The target is the chaperone NapD from Alphaproteobacteria.

Target sequence: MPDPERAAAEPLGVISSLVVQARPERLAEIVDAIQARSDAEIAAMDPVGKLVVVLETASDRGLADATDALAALPGVLSVALVYHHSEPRAEGQAGLSPDWRAPR

Starting antibody Fv, numbered sequentially along each chain: VH: EVQLLESGGGLVQPGGSLRLSCAASGFTYEPFLMMWVRQAPGKGLEWVSGIFPVDGSPVYADSVKGRFTISRDNSKNTLYLQMNSLRAEDTAVYYCAYPTRDESRSFIFRIWGQGTMVTVSS VL: DIQMTQSPSTLSASVGDRVTITCRASQSISSLLAWYQQKPGKAPKLLIYKASTLQSGVPSRFSGSGSGTEFTLTISSLQPDDFATYYCQQWYSGWTFGQGTKVEIK

Computed backbone of the complex, before any changes:
């Protein structure tokens, strides 16, 4: 009897960094919307409306969907991908990355 | 492995200028986000300036606005801090830093240089 | 700039004490606040991010709370390894740190 929960090693995913430009008057609402997402973190922002958002999604499709959702937020002027890294599922491949993992 | 090496510190009189450099190596792509942080002897950490990826937009702490200019030369993987109109309170070790995530997925500044000492006194 | 004010600046405590450190932001920063521990000659170590989320590998005696302008770091039962200086840091606008709270052995 298959048990899908027994494959519960954390799925490897897609880690992406985005630069989001937003209207400053909408910034608080946009911050709240990003903070409500479980797949997103705000790494930096400034008062003129630039945000650096790190996404961790299960797939490149998930990245595209999340990026589209961010771009659709009222007041978002642009979303630009700065960094993208996909890791193979459970094979232990060390990714080429800006060292997103903890020091060993 | 990513390494950061600061240089350009020294002794300078009040009102003088220095240009700090932070050479970055070991990246497989351009640095994501970079900043300068200082720590006066026996004091706490103080953020000085940061620079955003891609367009290089600068952000400054109020204490240095109008006096310091951050910039980045992507072709040399080098971050700069031009410090003008220096004051005694600018005396500190200056670090460059860039953030990484760790296995807990928190975004934090994990990569720090060794620091370069700036002393502003008569 | 967003000013981050920590209280107290210095705190003397004994092993086993409950320690509370507060951090106040000059404007709302949502929950974009981290707590760091720093020992002399060492890089800061992240304890809490997004106000209340415990960093992996950090002992559960550390906890964080708050949102908006008022934030608290609590050590429920102080251990010898916890004598250090603690900083809050916001990243809502820039990356300003609090001035630090030194926790010393009584």
């Amino acid at each position: 009897m298959p048990d899908p929960e027994r494959a519960a090693a954390e799925p490897l995913g897609v880690i992406s960094s985005l630069v989001v430009q937003a209207r400053p008057e909408r910034l608080a609402e946009i911050v709240d919307a990003i903070q409500a997402r479980s797949d997103a973190e705000i790494a930096a922002m400034d008062p003129v409306g630039k945000l650096v958002v790190v996404l961790e999604t299960a797939s490149d499709r998930g990245l595209a969907d999340a990026t589209d959702a961010l771009a659709a937020l009222p007041g978002v002027l642009s979303v630009a991908l700065v960094y993208h890294h996909s890791e193979p599922r459970a094979e232990g491949q060390a990714g080429l990355s800006p060292d997103w993992r903890a020091p060993r | 492995e990513v390494q950061l090496l600061e240089s350009g510190g020294g002794l300078v009189q009040p009102g003088g200028s220095l240009r700090l450099s932070c050479a970055a190596s070991g990246f497989t792509y351009e640095p994501f986000l970079m900043m300068w942080v200082r720590q006066a002897p026996g004091k706490g950490l103080e953020w000085v300036s940061g620079i955003f990826p891609v367009d290089g937009s600068p952000v400054y702490a109020d204490s240095v606005k109008g006096r310091f200019t951050i910039s980045r030369d992507n072709s040399k993987n080098t971050l700069y801090l031009q410090m003008n109109s220096l004051r005694a309170e600018d005396t500190a070790v200056y670090y460059c830093a860039y953030p990484t995530r760790d296995e807990s997925r928190s975004f934090i500044f994990r990569i720090w240089g060794q620091g370069t000492m700036v002393t502003v006194s008569s | 700039d967003i000013q981050m004010t920590q209280s107290p600046s210095t705190l003397s405590a004994s092993v086993g004490d409950r320690v509370t450190i507060t951090c106040r932001a000059s404007q709302s920063i949502s929950s974009l606040l981290a707590w760091y521990q720093q020992k002399p000659g060492k890089a800061p170590k992240l304890l809490i991010y997004k106000a209340s989320t415990l960093q992996s590998g950090v002992p559960s005696r550390f906890s964080g709370s708050g949102s908006g302008t008022e934030f608290t770091l609590t050590i429920s039962s102080l251990q010898p390894d916890d004598f250090a200086t603690y900083y809050c840091q916001q990243w809502y606008s820039g990356w300003t740190f609090g001035q630090g709270t030194k926790v010393e052995i009584k």

All structures and binding outcomes here are predictions from a modelled interface, not measurements.

## Trial 1

Predicted affinity following VH Pro31Ala/Ser104Gly turns out essentially unchanged. Neither original residue has a steady target contact. In a shifted pose, Ala31 in CDR-H1 rests against target Val82, while Gly104 in CDR-H3 only grazes target Glu56. VL Lys50 gains a salt bridge to target Glu41, but VH Phe32 leaves target Val52, so gains and losses may cancel. The starting design remains the parent sequence.

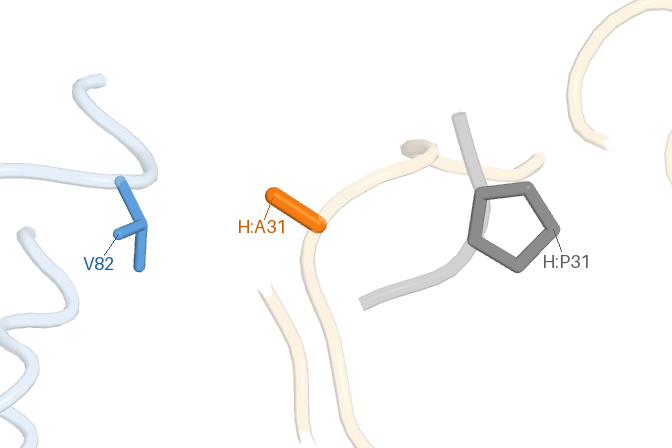
VH Pro31Ala near target Val82, with the old binder laid onto the new pose, the old side chain gray, the new one orange and target residues blue. Only one of the repeated predictions is pictured each time, with dashes for its possible hydrogen bonds; the description keeps to bonds found in a majority of the models.

## Trial 2

The predicted outcome of VH Phe32Trp/Arg110Pro is a loss of binding. Phe32 in CDR-H1 lies against target strand residues Ser17 and Val52, while Arg110 in CDR-H3 has no lasting contact. The variant cannot be placed with confidence, so explanations are tentative: tryptophan may be too bulky here, or proline may distort the base of the loop. Both edits are dropped.

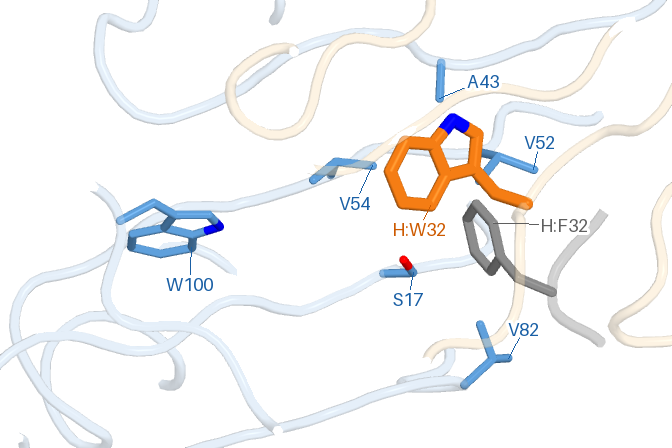
VH Phe32Trp with target Ser17, Val52 and Val54.

## Trial 3

Note on VH Tyr29Pro/Ser57Ala/Ser106Tyr: predicted binding goes down. Proline at CDR-H1 position 29 loses the tyrosine's packing against target Tyr83. Ala57 in CDR-H2 still touches target Lys50 but lacks the hydroxyl that hydrogen-bonded to it. Tyr106 in CDR-H3 makes fuller contact with target Glu41 than serine does, yet the pose moves and VH Arg101 loses its salt bridge to target Glu56. The lost polar bonds may outweigh the added packing. The parent sequence stays.

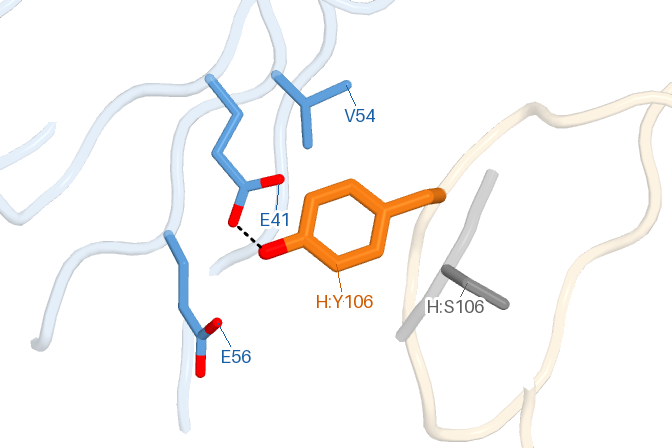
VH Ser106Tyr with target Glu41, Val54 and Glu56, the old binder laid onto the new pose.

## Trial 4

According to the structural model, VH Pro31Ala/Phe109Lys increases binding. Ala31 meets target Tyr83, where proline has no steady contact, and CDR-H3 position 109 has no stable contact with either side chain. As the pose shifts, VL Leu32 reaches target Met45 and VL Lys50 reaches target Glu41, while VH Arg101 and Arg105 lose their salt bridges to target Glu56.

Those bridges therefore seem dispensable. Pro31Ala brings no predicted gain with its partner in trial 1, so it cannot simply be credited here. The pair is carried forward as the new parent sequence.

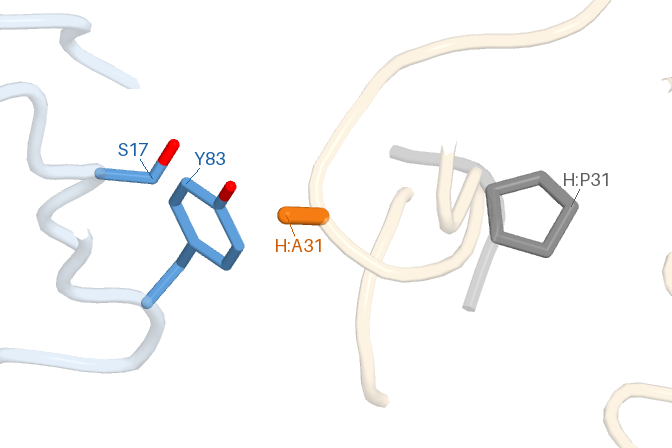
VH Pro31Ala with target Ser17 and Tyr83, the old binder laid onto the new pose.

## Trial 5

With VH Phe52Leu/VH Phe107Ser/VL Tyr92Phe introduced, predicted affinity falls. In CDR-H2, Phe52 covers target Ala44, Met45 and Lys50, whereas leucine meets only target Val52. In CDR-H3, Phe107 lies along target Ser38 to Glu41, and serine loses that contact. Phe92 in CDR-L3 keeps target Met45 and adds Val31. The loss of aromatic surface on VH is a plausible cause, and the edits are discarded.

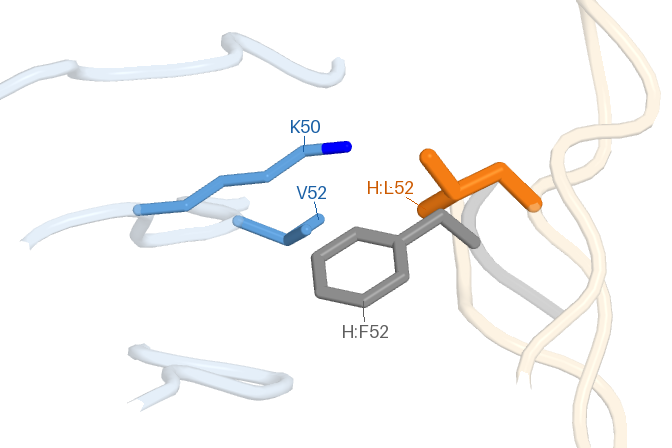
VH Phe52Leu with target Lys50 and Val52, the old binder laid onto the new pose.

## Trial 6

Modelled affinity following VL Ser31Glu/Ser93His turns out about the same. CDR-L1 position 31 only brushes target Gln35 before and after, and histidine in CDR-L3 sits against target Pro47 as serine does. VL Tyr92 gains target Val31, while VL Ser30 loses a hydrogen bond to target Asp32. The larger side chains find no new partners, and the parent sequence stands.

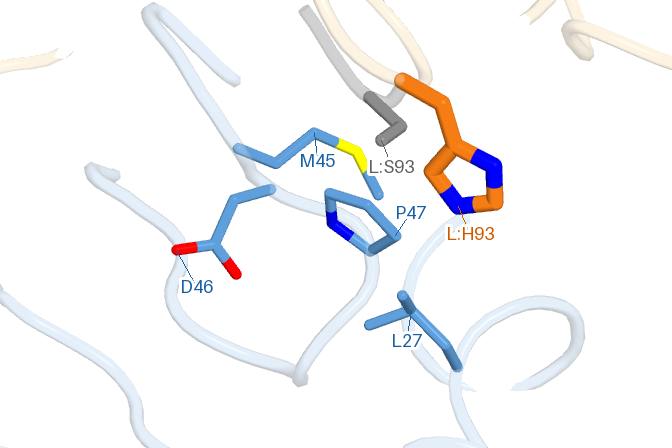
VL Ser93His with target Met45, Asp46 and Pro47.

## Trial 7

The computed outcome of VH Phe52Glu/VL Tyr92Pro is a loss of binding. Glu52 gives up the ring's contacts and forms no steady salt bridge with target Lys50. A charged group probably suits this largely nonpolar patch poorly. Pro92 extends its contact from target Met45 to the whole Ile42 to Met45 stretch, but the pose shifts and VL Ser93 leaves target Pro47. Neither edit is kept.

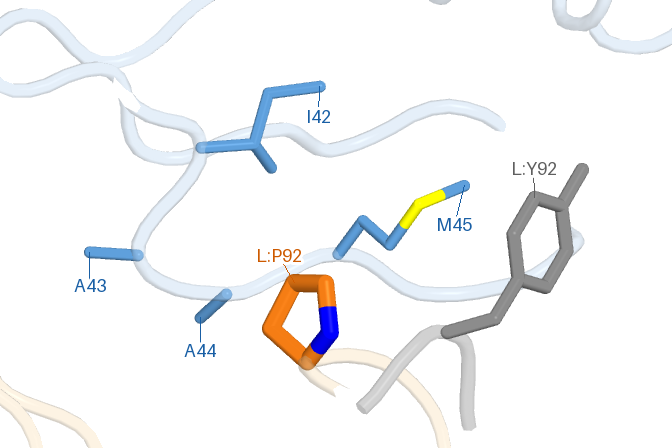
VL Tyr92Pro along target Ile42 to Met45, the old binder laid onto the new pose.

## Trial 8

Note on VH Ser106Thr/VH Ile108Arg/VL Tyr92Ser: modelled binding goes down. Arg108 in CDR-H3 trades isoleucine's packing on target Ala43 for a salt bridge to target Glu41. Thr106, like serine, only skims target Glu56. Ser92 hardly reaches target Met45, which tyrosine lies against, and VH Phe32 leaves target Val54. The new charge pair apparently does not repay the lost nonpolar contact, and the parent sequence is retained.

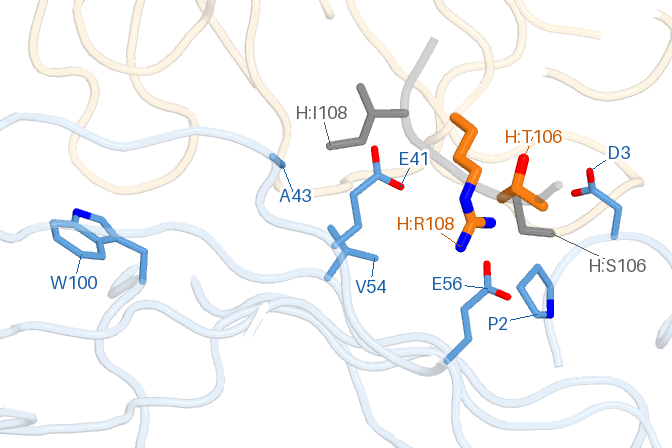
VH Ile108Arg/Ser106Thr with target Glu41, Ala43 and Glu56.

## Trial 9

According to the structural model, VL Leu32Ser/Lys50Ser sharply decreases binding. Leu32 in CDR-L1 nestles among target Val31, Gln35, Ile42 and Met45, where a helix meets a strand. Lys50 in CDR-L2 touches target Gln35 and forms a salt bridge with Glu41. No reliable pose emerges for the variant, but serines could supply neither the hydrophobic bulk nor the positive charge. The edits are dropped.

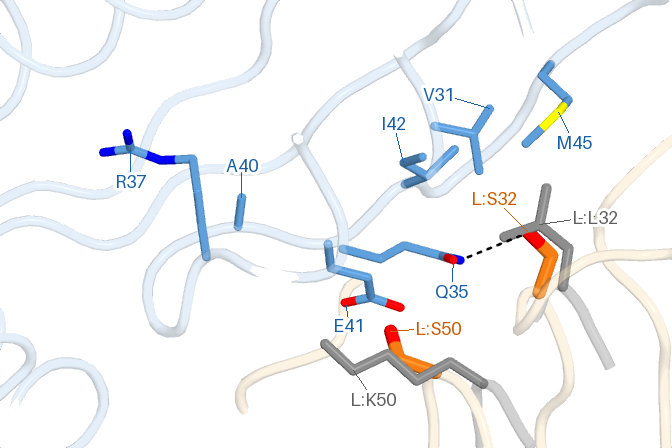
VL Leu32Ser/Lys50Ser with target Val31, Gln35, Glu41, Ile42 and Met45.

## Trial 10

With VH Phe32Leu/VH Asp102Pro/VL Gly94Leu introduced, predicted affinity rises. In CDR-L3, Gly94 has no steady contact, whereas Leu94 lies against target Asp46 and Pro47 and makes a backbone-to-backbone hydrogen bond with target Met45. In CDR-H3, Pro102 exchanges a backbone hydrogen bond to target Arg101 for packing on target Tyr83. VH Leu32 gives up target Val54 and only grazes Ser17.

In the shifted pose, framework residue VL Tyr49 hydrogen-bonds to target Glu41, while VH Phe52 leaves target Ala44 and Met45. Leucine and proline may help by adding nonpolar surface and restraining their loops, though no edit is isolated. This variant becomes the parent sequence.

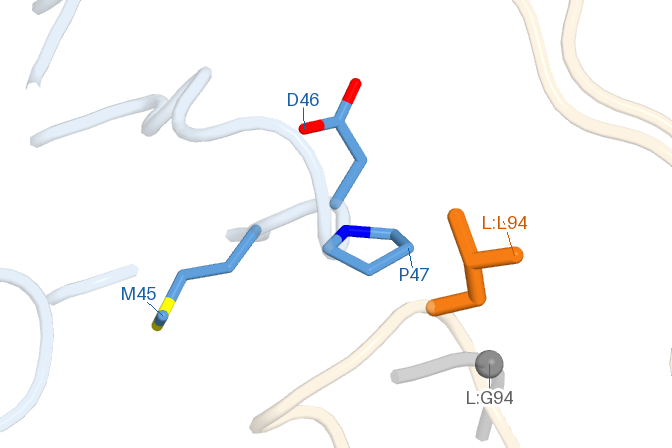
VL Gly94Leu with target Met45, Asp46 and Pro47.

## Trial 11

Predicted affinity following VH Phe107Ile/VL Tyr92Pro turns out much lower. Phe107 now spans target Glu41, Val54, Leu55 and Glu56, but isoleucine scarcely reaches Glu56. Pro92 again lines target Ile42 to Met45, abandoning target Val31. The pose moves, and hydrogen bonds break from VL Trp91 to the target Ile42 backbone and from VL Tyr49 to target Glu41. Disturbing this VL anchor may explain much of the drop. The parent sequence stays.

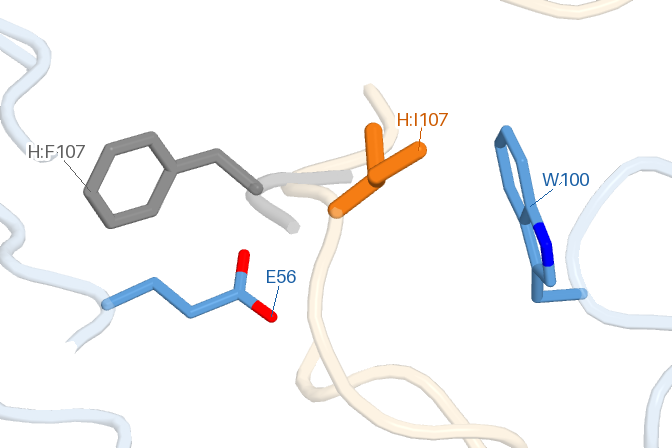
VH Phe107Ile with target Glu56 and Trp100, the old binder laid onto the new pose.

## Trial 12

The modelled outcome of VH Phe52Met/VH Ser104Thr/VL Tyr92Arg is a large loss of binding. Met52 keeps target Asp46 and Lys50 but loses Val52, and Arg92 keeps target Met45 but loses Val31. Thr104 finds target His85, where serine only brushes target Ile15 and Glu56. Hydrogen bonds from VH Ser57 to target Lys50 and VL Tyr49 to target Glu41 also disappear. Flexible side chains seem poor substitutes for these rings, and none of the edits is kept.

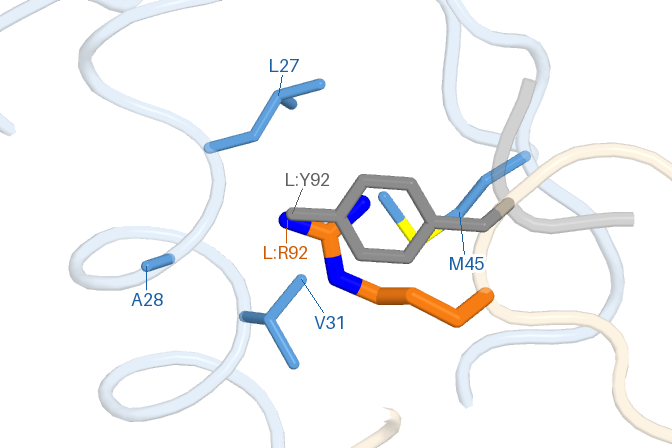
VL Tyr92Arg with target Leu27, Ala28, Val31 and Met45.

## Trial 13

Note on VH Arg105Tyr/VL Leu32Tyr/VL Tyr92Lys: predicted binding goes down steeply. In the parent sequence, Arg105 in CDR-H3 makes only glancing contact with target Glu56, VL Leu32 rests on target Ile42, and Tyr92 covers target Val31 and Met45. The model cannot settle on a pose for the variant. Crowding from Tyr32 or the charge of Lys92 could upset this hydrophobic patch, but both ideas are conjecture. The edits are discarded.

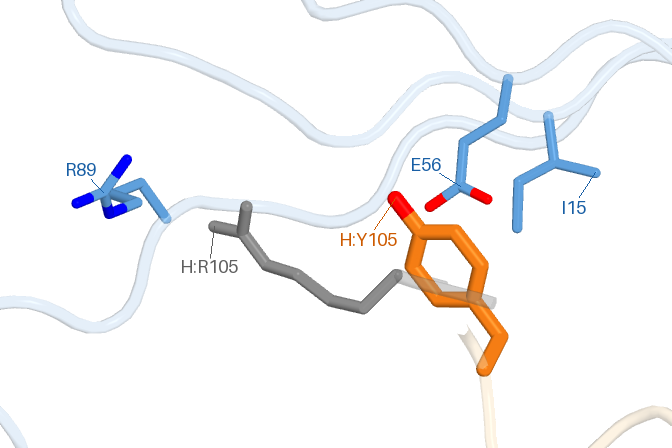
VH Arg105Tyr with target Ile15, Glu56 and Arg89, the variant laid onto the earlier design's pose.

## Trial 14

According to the structural model, VH Arg101Leu/Glu103Arg/Phe107Arg increases binding. All the edits lie in CDR-H3. VH Arg101 has no steady contact, whereas leucine packs against target Val54 and Tyr83. Glu103 only skims target Ile15, while Arg103 forms a salt bridge with target Glu87. Arg107 gives up all of the phenylalanine's steady contacts.

The pose shifts, bringing VH Pro102 onto target Val54, VH Thr28 onto target Tyr83, and the VH Ala31 backbone into a hydrogen bond with target Ser17. The loop appears to gain a better fit to the nonpolar strands and a complementary charge, making Phe107 dispensable in this combination. These edits enter the parent sequence together.

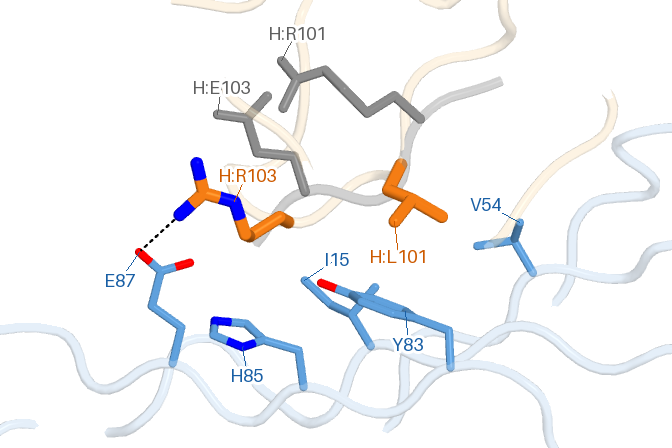
VH Glu103Arg/Arg101Leu with target Ile15, Val54, Tyr83 and Glu87.

## Trial 15

With VH Val54Ile/VL Ser31Thr introduced, predicted affinity holds steady. Ile54 in CDR-H2 keeps target Val82 and adds Val19, while Thr31 preserves serine's hydrogen bond to target Gln35. VH Thr28 slips off target Tyr83 as the pose moves. Both edits conserve the original chemistry, which may be why so little changes. The parent sequence stands.

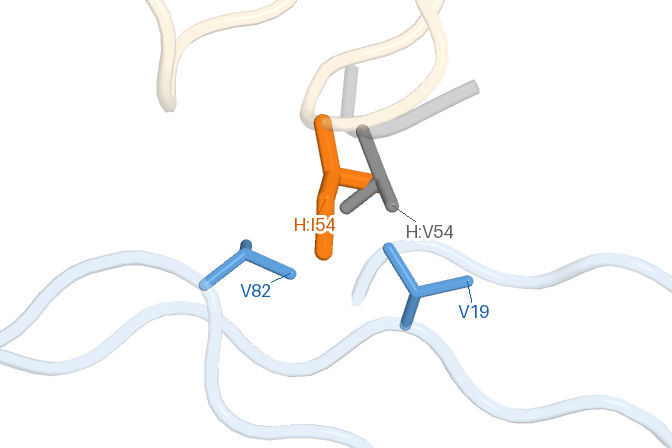
VH Val54Ile with target Val19 and Val82.

## Trial 16

Computed affinity following VH Leu101Pro/Arg103Gly/Arg105Glu turns out lower. Pro101 loses the packing on target Val54 and Tyr83, and Gly103 cannot form the salt bridge to target Glu87. Glu105 has no steady contact, though arginine there is only marginally engaged. The pose shifts, and the VH Ala31 hydrogen bond to target Ser17 goes too. This supports a role for Leu101 and Arg103 without separating them. The edits are dropped.

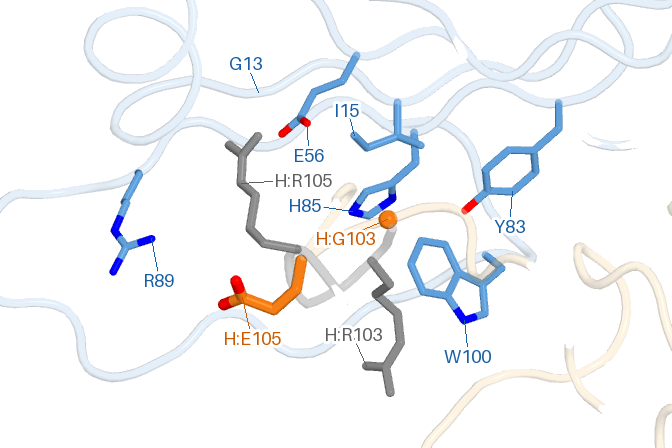
VH Arg103Gly/Arg105Glu with target Ile15, Glu56, Tyr83 and Arg89.

## Trial 17

The predicted outcome of VH Tyr29Phe/Val54Ile/Ile108Val is no real change in binding. Positions 29 in CDR-H1 and 108 in CDR-H3 now lack steady target contacts, before or after editing. Ile54 lies against target Val82 as valine does. The pose shifts, but these conservative edits add no new contact, and the parent sequence is retained.

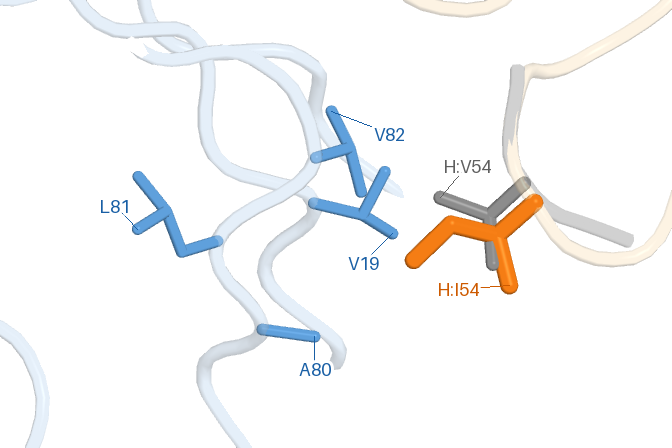
VH Val54Ile with target Val19, Ala80, Leu81 and Val82.

## The resulting design

The best design is the variant from trial 14. It is predicted to bind far better than the start, with a confidently modelled interface. It carries VH Pro31Ala/Phe32Leu/Arg101Leu/Asp102Pro/Glu103Arg/Phe107Arg/Phe109Lys and VL Gly94Leu.

Final sequence: VH: EVQLLESGGGLVQPGGSLRLSCAASGFTYEALLMMWVRQAPGKGLEWVSGIFPVDGSPVYADSVKGRFTISRDNSKNTLYLQMNSLRAEDTAVYYCAYPTLPRSRSRIKRIWGQGTMVTVSS VL: DIQMTQSPSTLSASVGDRVTITCRASQSISSLLAWYQQKPGKAPKLLIYKASTLQSGVPSRFSGSGSGTEFTLTISSLQPDDFATYYCQQWYSLWTFGQGTKVEIK

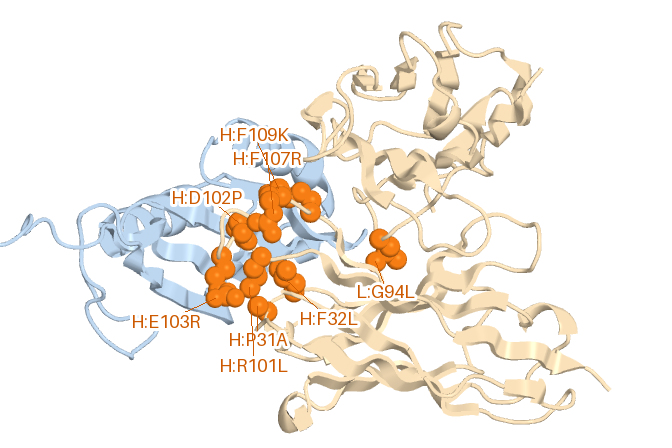
The whole final complex, with the target pale blue, the binder pale orange and side chains that differ from the start as orange spheres.

## What NapD wants from a binder

The predictions favor nonpolar cover for the target's strands. VH Ala31, Leu32, Leu101 and Pro102 together cover target Ile15, Val54 and Tyr83. VH Phe52 and Pro53 meet target Val52, and either valine or isoleucine at VH 54 suits target Val82. On the VL side, Leu32 meets target Ile42, Tyr92 covers target Val31 and Met45, and Leu94 lies against target Pro47.

Matched polar partners accompany that packing: VH Asp55 and Ser57 for target Lys50, VH Arg103 for target Glu87, VL Tyr49 and Lys50 for target Glu41, and a hydroxyl at VL 31 for target Gln35. VL Trp91 and Leu94 hydrogen-bond to the target backbone at Ile42 and Met45.

The predictions argue against replacing VH Phe52, VL Leu32 or VL Tyr92, or stripping VH Leu101 and Arg103. Every such variant is predicted to bind less well, although each carries several edits, so individual blame is uncertain. They also caution against trading nonpolar packing for a salt bridge, and favor charges that add to it.